Redesigning a Nanobody Against an EthD Family Reductase

The target is an EthD family reductase from the Terrabacteria group.

Target sequence: MIRIIGTAYKRDDFTPEAFMRYWLEVHGPLSARRPGLRGYVVSEVIRKIQGELETEAFVEQWFDDEDAYAQARQSAEASAAWADLERYAKPAGTFWILKEHVLIPPPLTTGSMLG

Starting nanobody, numbered sequentially from its first residue: QVQLQESGGGLVQAGGSLRLSCAVSGSIYKILVMDWYRQAPGKQRELVASLLIDDITYYADSVKGRFTITRDNAKNTVYLQMNSLKPEDTAVYYCHALARTRSRPRLLSSYWGQGTQVTVSS

Co-folded model of the target and the binder:
């Protein structure tokens, strides 16, 4: 299991609320169709405590491995999600593939459903 | 089913105007995005204009200030007003929608029109 985390930037003419609503109602449902996606979470930034990184939200994605992620990126569903991204977001997101080292298991996620 | 039908294409001289219409019919629950795409011969299909949630609009740089997307909710119709047309605007224009149907209100689906030809002579 691998995790991908990314940053997201709204267009200047979106409010943060409209950006998140569009993501949850339109972009999320389209992007959630990508094959091999095991988890998909959008975490809206409430406030920054410290540091220089700016983002409207963090997006987290889980795949079985890097090959599953690579296959998903080549899918028709990924192409559709990519085309939709240009409607509401700047193309400035940074994405990382993460290796998790669990020291304390995270709590179970509730209420996060797509579709 | 949801069906999109474009109209208003044709031949126009450079500097002229056309208004495209896209009539949306069928068992629609909610339309979330309405788009106009275009495809010139030998080129990839490109997004021209979008009407998003809260009437937020998107325009490609090549058409900003010349094209305007609007809608008439009572008629389920979207318009593309194209002013100051150039030969480079010559293409087949496609209407596209992201919508949910009444039979599947939780499924967001993509719907395409058949296209309408716009030809701008110099």
């Amino acid at each position: 299991m691998i995790r991908i985390i990314g940053t997201a930037y709204k267009r200047d003419d979106f409010t943060p609320e409209a950006f998140m609503r569009y993501w949850l109602e339109v972009h999320g449902p389209l992007s959630a169709r990508r094959p091999g996606l095991r988890g998909y979470v959008v975490s809206e930034v409430i406030r920054k405590i410290q540091g220089e990184l700016e983002t409207e939200a963090f997006v987290e994605q889980w795949f079985d491995d890097e090959d599953a992620y690579a296959q998903a990126r080549q899918s028709a569903e990924a192409s559709a999600a990519w085309a939709d991204l240009e409607r509401y977001a700047k193309p400035a997101g940074t994405f990382w593939i993460l290796k998790e080292h669990v020291l304390i298991p995270p709590p179970l996620t509730t209420g996060s459903m797509l579709g | 089913q949801v069906q999109l039908q474009e109209s208003g294409g044709g031949l126009v001289q450079a500097g002229g105007s056309l208004r495209l219409s896209c009539a949306v019919s069928g068992s629609i629950y909610k339309i979330l995005v309405m788009d106009w795409y275009r495809q010139a011969p030998g080129k990839q299909r490109e997004l021209v204009a979008s009407l998003l949630i809260d009437d937020i609009t998107y325009y490609a740089d090549s058409v900003k200030g010349r094209f305007t997307i609007t809608r008439d909710n009572a008629k389920n119709t979207v318009y593309l007003q194209m002013n100051s047309l150039k030969p480079e605007d010559t293409a087949v224009y496609y209407c596209h929608a992201l919508a949910r149907t009444r039979s599947r209100p939780r499924l967001l689906s993509s719907y395409w029109g058949q296209g309408t030809q716009v030809t701008v002579s110099s």

Every structure and every outcome described here is a computer prediction, and none has been measured in a laboratory.

Design 1. Can two oily positions take a negative charge? The swaps are leucine 52 to aspartate, in the second CDR loop, and leucine 107 to aspartate, in the third. Leu52 lies against the target's Phe14, Tyr22 and Arg87, while Leu107 only grazes the target's Arg33. Result: the design scores far below the starting nanobody, which stays the best so far. The model finds no dependable placement for it, so there are no new contacts to read. A likely factor is that Asp52 puts charge where Leu52 met two aromatic rings, but the pair is not separated.

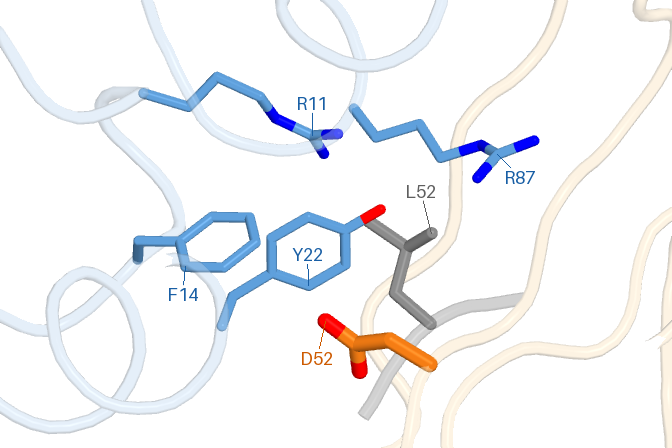
Leucine 52 to aspartate, with the old side chain gray, the new one orange and the target's Arg11, Phe14, Tyr22 and Arg87 blue. Each close-up shows one of several predicted models, with close polar atoms joined by dashes; the text counts only contacts that most of the models share.

Design 2. What if the same region gets aromatic bulk instead? Here the swaps are leucine 52 to tryptophan and leucine 98 to phenylalanine. Leu52 has the contacts just described, and Leu98, in the third CDR loop, touches the target's Leu30. Result: far below the best design so far, so neither swap is kept. Again no trustworthy pose emerges. Tryptophan is much larger than leucine and may not fit at 52, though this design alone cannot say which swap does the harm.

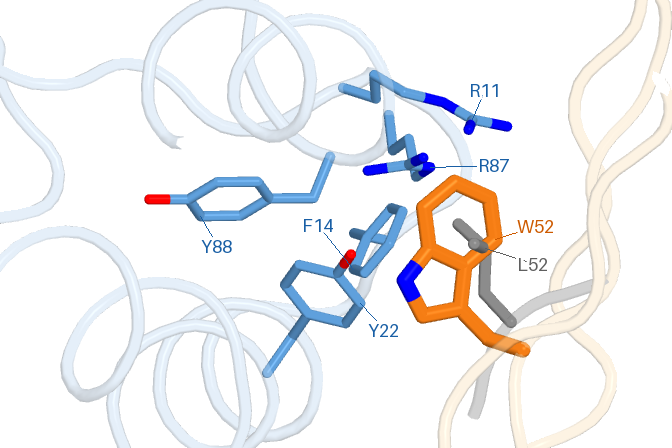
Leucine 52 to tryptophan, laid onto the earlier design's pose, with the target's Arg11, Phe14, Tyr22, Arg87 and Tyr88.

Design 3. Can three contact residues change at once while roughly keeping their character? Valine 33 to tyrosine alters a first-loop residue that touches the target's Tyr22, Val26 and Arg87. Aspartate 54 to glutamate keeps the charge that pairs with the target's Arg21. Leucine 108 to tyrosine alters a residue that meets the target's Val26 and Leu30, and whose backbone hydrogen-bonds to Arg33. Result: this one scores far below the best so far and is set aside. Its pose is too uncertain to interpret. All three side chains grow, so crowding is a reasonable suspicion, but not one that can be pinned to a single position.

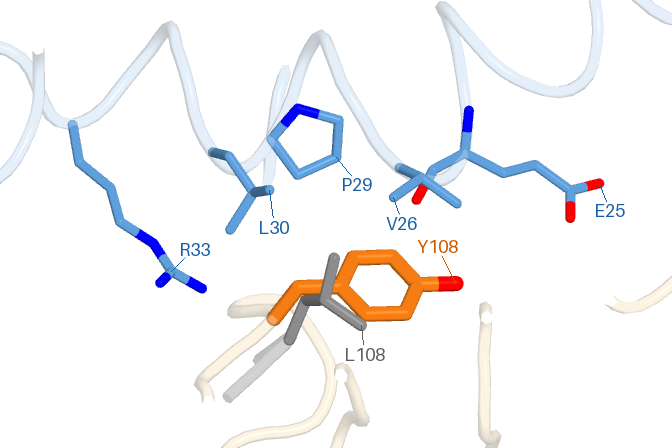
Leucine 108 to tyrosine, laid onto the earlier design's pose, with the target's Glu25, Val26, Pro29, Leu30 and Arg33.

Design 4. Does a larger aromatic ring help at the edge of the second loop? The only swap is tyrosine 58 to tryptophan. Tyr58 makes just slight contact with the target's Arg11 and Glu86. Result: the design scores above the starting nanobody and becomes the best so far. Trp58 now rests against the target's Arg11 and Arg87, and its side chain hydrogen-bonds to the backbone of Glu86. The larger ring probably helps by covering more of the two arginines.

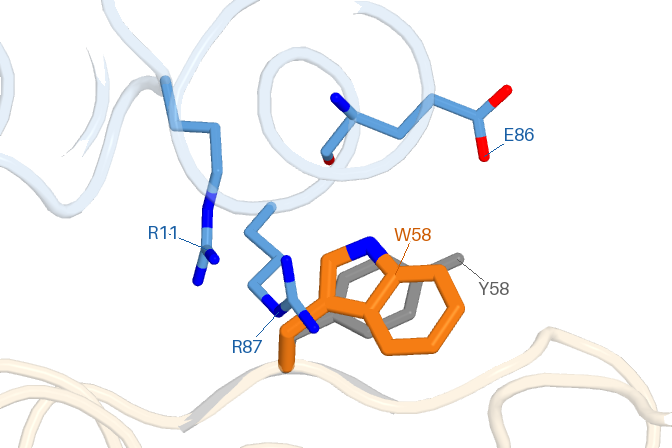
Tyrosine 58 to tryptophan, with the target's Arg11, Glu86 and Arg87.

Design 5. Can aromatic residues replace two that carry or can carry positive charge? Lysine 30 to tyrosine changes a first-loop residue that forms a salt bridge with the target's Glu25. Histidine 96 to tryptophan changes a third-loop residue that lightly touches the target's Arg87. Result: far below the best so far, and both swaps are dropped. The predicted complex is not reliable enough to show new contacts. Tyrosine cannot replace lysine's charge opposite Glu25, which may contribute, but the added bulk at 96 is an equally open explanation.

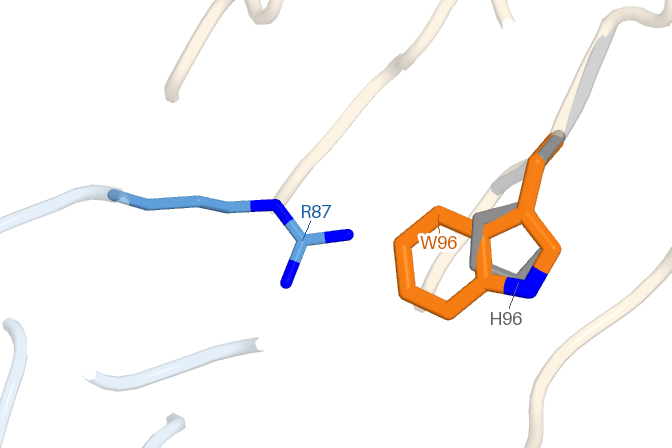
Histidine 96 to tryptophan, laid onto the earlier design's pose, with the target's Arg87.

Design 6. How does the centre of the site respond to a mix of bulk, polarity and charge? The swaps are valine 33 to tryptophan, leucine 52 to glutamine and tryptophan 58 to lysine. Val33 touches the target's Tyr22, Val26 and Arg87; Leu52 touches Phe14, Tyr22 and Arg87; Trp58 covers Arg11 and Arg87 and bonds to the backbone of Glu86. Result: the best design so far stands, with this one far below it. No settled pose is predicted. Lys58 would bring positive charge close to two arginines, a plausible source of repulsion, though the other two swaps could matter as much.

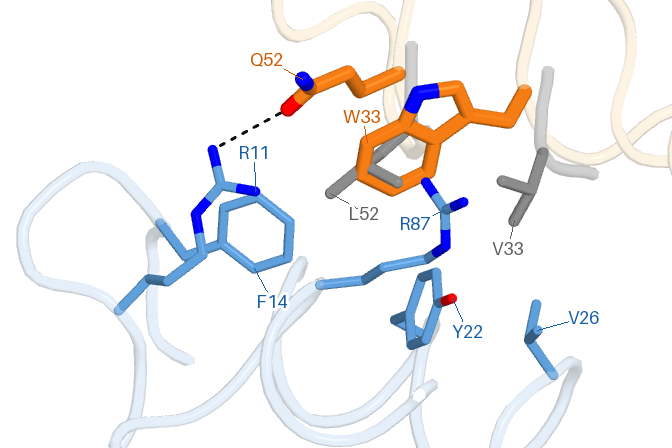
Valine 33 to tryptophan and leucine 52 to glutamine, with the target's Arg11, Phe14, Tyr22, Val26 and Arg87.

Design 7. Can oily side chains make up for a lost charge? Aspartate 35 to glycine removes the first-loop partner of a salt bridge with the target's Arg87. Leucine 52 to tryptophan enlarges the residue beside Phe14, Tyr22 and Arg87. Threonine 57 to leucine changes a residue whose backbone hydrogen-bonds to the target's Arg11. Result: scoring far below, this design is not carried forward. The model cannot place it with confidence. Glycine has no side chain to pair with Arg87, which probably counts against it, but the three effects are tangled together.

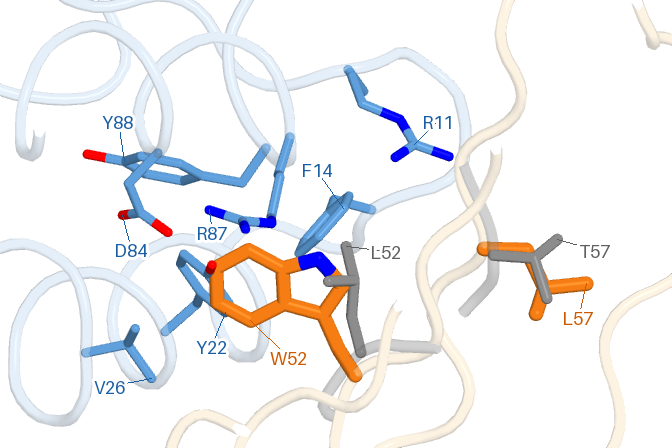
Leucine 52 to tryptophan and threonine 57 to leucine, laid onto the earlier design's pose, with the target's Arg11, Phe14, Tyr22, Val26, Asp84, Arg87 and Tyr88.

Design 8. Is a neutral polar group enough where charge or an aromatic ring sits now? Aspartate 54 to glutamine alters the salt bridge partner of the target's Arg21, and tryptophan 58 to glutamine alters the ring over Arg11 and Arg87. Leucine 52 to tryptophan comes with them, at the contact with Phe14, Tyr22 and Arg87. Result: far below once more, with the best so far unchanged. Without a firm pose, the contacts explain nothing directly. Glutamine is uncharged, so it cannot form the salt bridge with Arg21, and that is one likely cost among several.

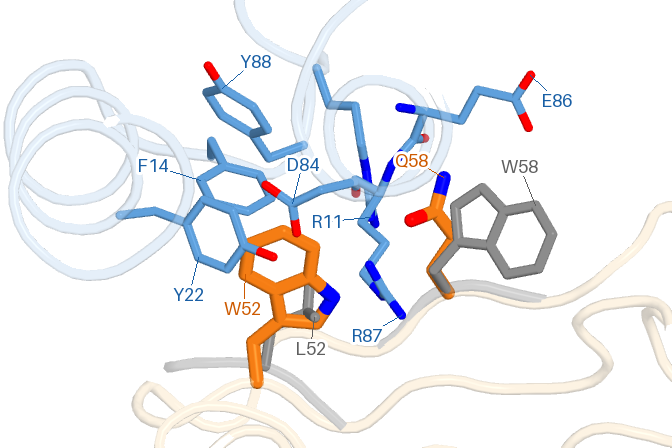
Leucine 52 to tryptophan and tryptophan 58 to glutamine, laid onto the earlier design's pose, with the target's Arg11, Phe14, Tyr22, Asp84, Glu86, Arg87 and Tyr88.

Design 9. What does a single aromatic residue do at the tip of the first loop? Leucine 32 to tyrosine is the only swap, and Leu32 sits against the target's Glu25 and Val26. Result: the design scores about level with the best so far, which is retained. Tyr32 touches the same two target residues, while neighbouring Val33 loses its contact with Val26. Those small changes may simply offset each other.

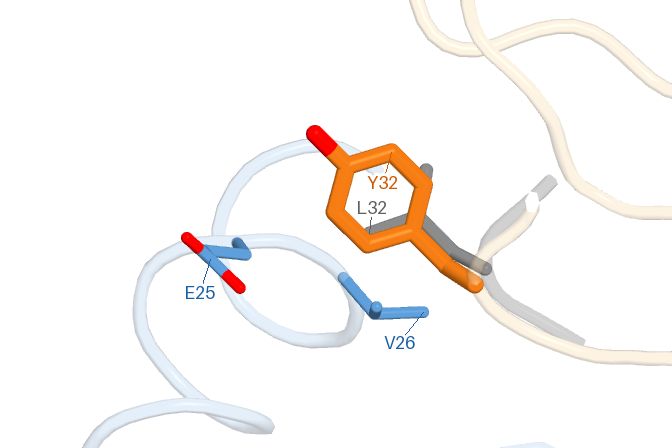
Leucine 32 to tyrosine, with the target's Glu25 and Val26.

Design 10. Can two side chains be trimmed? Isoleucine 56 to valine shortens a second-loop residue that touches the target's Phe14. Arginine 100 to asparagine shortens a third-loop residue whose side chain hydrogen-bonds to the backbone of the target's Glu25. Result: well short of the best so far, at far below it, and neither swap is kept. There is no reliable pose to examine. Asparagine is shorter than arginine and uncharged, so it may fail to replace that contact, but the share due to Val56 is unknown.

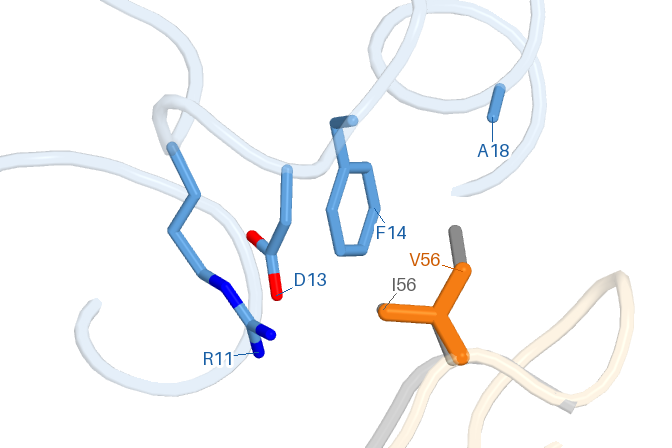
Isoleucine 56 to valine, with the target's Arg11, Asp13, Phe14 and Ala18.

Design 11. What happens when position 58 returns to its original residue and position 54 loses its side chain? The swaps are tryptophan 58 to tyrosine and aspartate 54 to glycine. Asp54 forms the salt bridge with the target's Arg21; Trp58 covers Arg11 and Arg87 and bonds to the backbone of Glu86. Result: the design scores far below the best so far and is dropped. Neither new residue keeps a lasting contact with the target, and Leu47, Ser50 and Ile53 lose contacts as well. Since the starting nanobody already carried Tyr58 and kept its interface, the lost charge at 54 is the likelier problem.

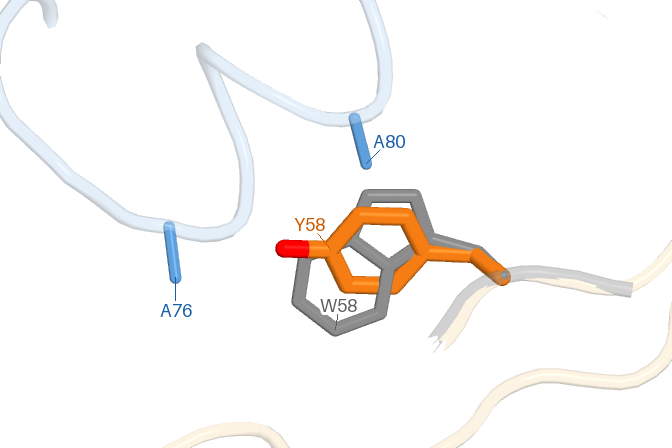
Tryptophan 58 to tyrosine, with the old binder laid onto the new pose and the target's Ala76 and Ala80.

Design 12. Do very small changes between similar oily residues matter? Valine 33 to isoleucine adds a little bulk near the target's Tyr22, Val26 and Arg87. Isoleucine 56 to valine removes a little near Phe14. Result: far below the best so far, which remains in place. The pose is not dependable, and such mild swaps offer no clear chemical reason for so large a drop. This one is best left unexplained.

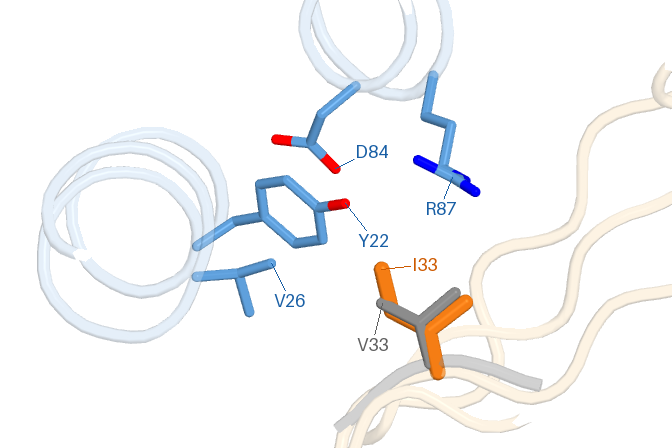
Valine 33 to isoleucine, laid onto the earlier design's pose, with the target's Tyr22, Val26, Asp84 and Arg87.

Design 13. Can one larger residue compensate for two smaller ones? Valine 33 to phenylalanine adds a ring near the target's Tyr22, Val26 and Arg87. Isoleucine 53 to serine shrinks a residue that touches Ala18, Arg21 and Tyr22. Leucine 108 to alanine shrinks the one that meets Val26 and Leu30. Result: it scores far below, and none of the three is adopted. The model offers no steady arrangement. Serine and alanine both give up oily surface, which probably weakens the predicted interface, though Phe33 may share the blame.

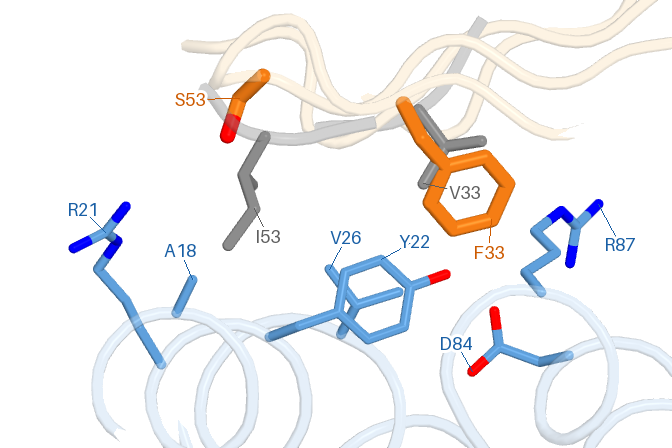
Valine 33 to phenylalanine and isoleucine 53 to serine, laid onto the earlier design's pose, with the target's Ala18, Arg21, Tyr22, Val26, Asp84 and Arg87.

Design 14. Can the patch around the target's Glu25 be met differently? Leucine 32 to isoleucine changes a residue that touches Glu25 and Val26. Arginine 100 to tyrosine changes the one whose side chain bonds to the backbone of Glu25. Result: far below the best so far, so both are discarded. Ile32 touches only Val26, Tyr100 holds no lasting contact, and Val33, Leu47 and Ser50 each lose one. Losing the positive charge of Arg100 near Glu25 is a plausible cause, though the two swaps are not separated.

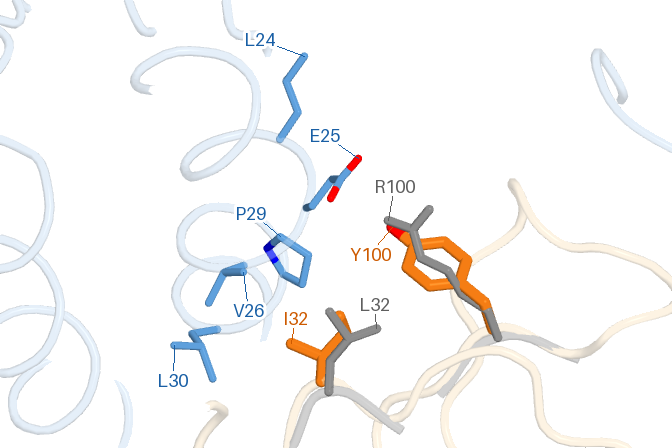
Leucine 32 to isoleucine and arginine 100 to tyrosine, with the old binder laid onto the new pose and the target's Leu24, Glu25, Val26, Pro29 and Leu30.

Design 15. Does the shape of an oily residue matter at position 107? Leucine 107 to isoleucine is tested alone; Leu107 has only a glancing contact with the target's Arg33. Result: no real difference, and the best so far is kept. Ile107 makes no lasting contact with the target. The position seems to contribute little, so there was little to lose.

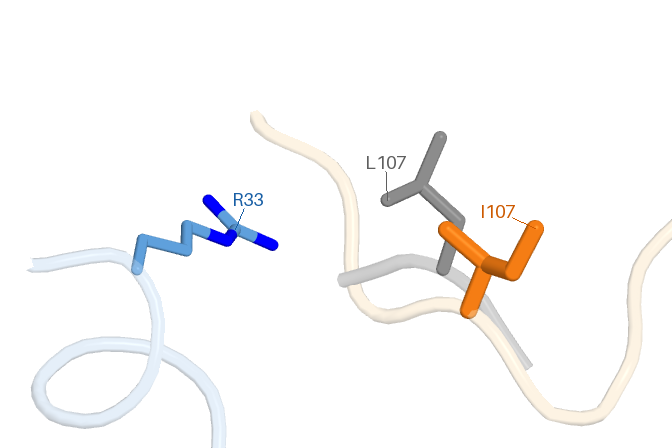
Leucine 107 to isoleucine, with the target's Arg33.

Design 16. Can the third loop carry a negative charge at position 98? Leucine 98 to glutamate is the single swap, and Leu98 touches the target's Leu30. Result: the design scores below the best so far and is not kept. Glu98 has only faint contact with Leu30, and Ser50 loses its hydrogen bond to the target's Arg87. A charged group is a poor match for an oily leucine, which probably explains the drop.

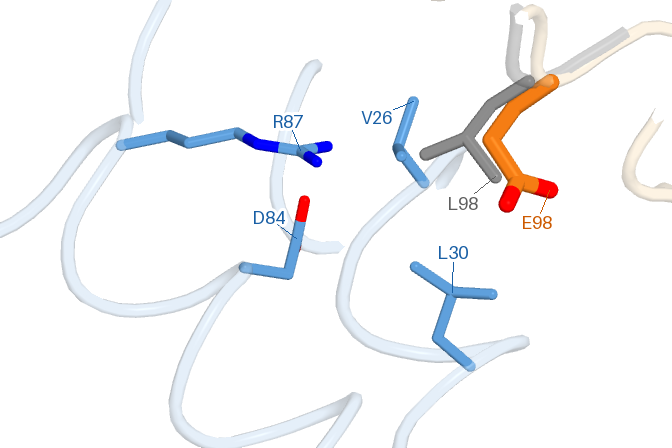
Leucine 98 to glutamate, with the target's Val26, Leu30, Asp84 and Arg87.

Design 17. What if negative charge is removed from one place and added in two others? Aspartate 35 to glycine removes the salt bridge partner of the target's Arg87. Threonine 57 to glutamate adds charge where the backbone bonds to Arg11, and leucine 108 to aspartate adds it beside Val26 and Leu30. Result: far below the best so far, with nothing carried forward. No believable pose comes out. Asp108 would set a charge against oily target residues, a likely penalty, but one of three possible ones.

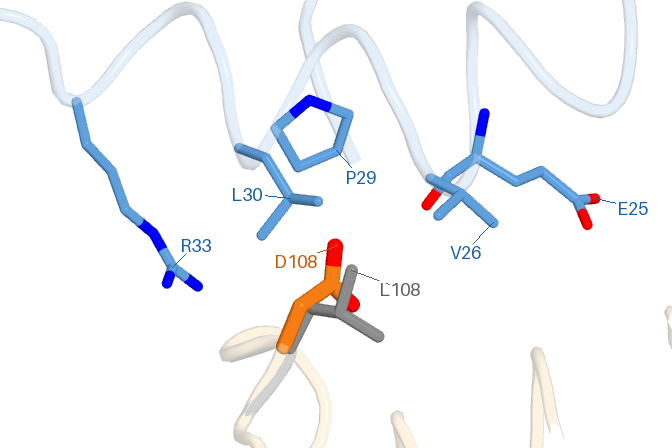
Leucine 108 to aspartate, laid onto the earlier design's pose, with the target's Glu25, Val26, Pro29, Leu30 and Arg33.

Design 18. How does the first loop respond to a tyrosine followed by a proline? The swaps are leucine 32 to tyrosine and valine 33 to proline. Leu32 touches the target's Glu25 and Val26; Val33 touches Tyr22, Val26 and Arg87. Result: the design scores above the best so far and replaces it. Tyr32 adds a hydrogen bond to Glu25, while Pro33 keeps only Val26. Ile56 gains Asp13 and Arg100 gains Glu25, but Tyr37 loses its bond to Arg87 and Ile53 its contact with Ala18. Since Tyr32 alone was about level, the gain seems to need Pro33, perhaps because proline is rigid.

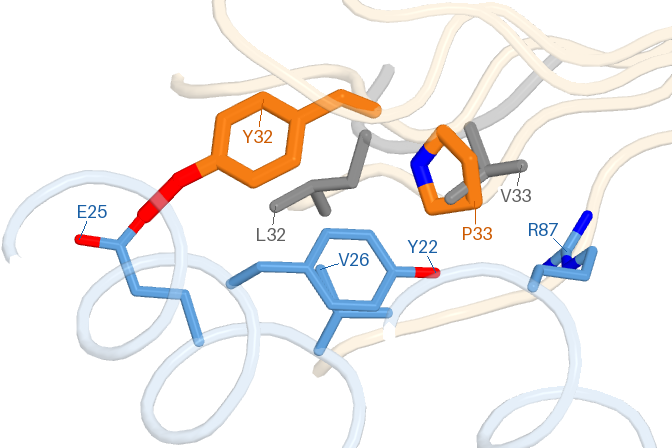
Leucine 32 to tyrosine and valine 33 to proline, with the target's Tyr22, Glu25, Val26 and Arg87.

Design 19. Can position 52 become smaller while position 98 becomes larger? The swaps are leucine 52 to valine, leucine 98 to phenylalanine and arginine 104 to asparagine. Leu52 touches the target's Phe14, Tyr22 and Arg87, Leu98 touches Leu30, and Arg104 has no lasting contact. Result: above the best so far, and all three swaps are kept. Val52 holds the same three contacts, Phe98 reaches Val26 as well as Leu30, and Asn104 still touches nothing. Pro33 and Tyr37 regain Arg87, and Trp58 its bond to Glu86, though Tyr32 and Arg100 lose their packing against Glu25. The larger oily surface of Phe98 may help, but the swaps were not tested apart.

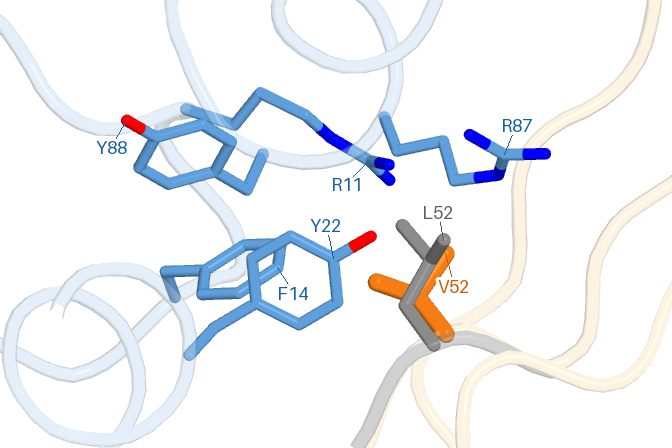
Leucine 52 to valine, with the target's Arg11, Phe14, Tyr22, Arg87 and Tyr88.

The last design is the best overall, and it scores far above the starting nanobody. It carries tyrosine 32, proline 33, valine 52, tryptophan 58, phenylalanine 98 and asparagine 104.

Final sequence: QVQLQESGGGLVQAGGSLRLSCAVSGSIYKIYPMDWYRQAPGKQRELVASLVIDDITWYADSVKGRFTITRDNAKNTVYLQMNSLKPEDTAVYYCHAFARTRSNPRLLSSYWGQGTQVTVSS

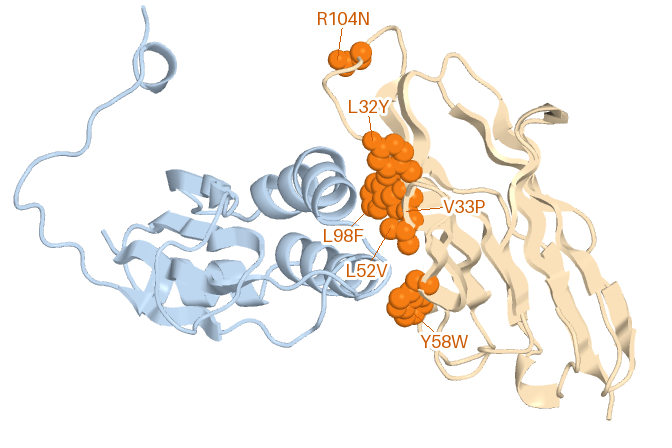
The whole final complex, with the target pale blue, the binder pale orange and the side chains that differ from the start shown as orange spheres.

What this target wants from a binder

The predictions favor an oily core framed by matched charges. Around the target's Phe14, Tyr22, Val26 and Leu30, positions 52, 53, 56, 98 and 108 suit oily side chains. At 52, leucine and valine both work, while every design with tryptophan, aspartate or glutamine there fell far behind, always alongside other swaps. At 98, phenylalanine is part of the best design, and glutamate, tested alone, is unfavorable. Position 33 accepts valine or proline; larger residues appeared only in failing combinations.

The charged frame pairs Lys30 with Glu25, Asp35 with Arg87 and Asp54 with Arg21, while Arg100 bonds to the backbone of Glu25. No replacement at these four positions did well, but each was tested with other swaps, so keeping them is the cautious choice rather than a proven need. At 58, a broad aromatic ring suits the target's Arg11 and Arg87, and tryptophan is predicted to be better than tyrosine. Position 107 matters little as long as it stays oily.

The main things to avoid are charge against the oily patch, extra bulk at 52, and giving up the acidic residues that face the target's arginines.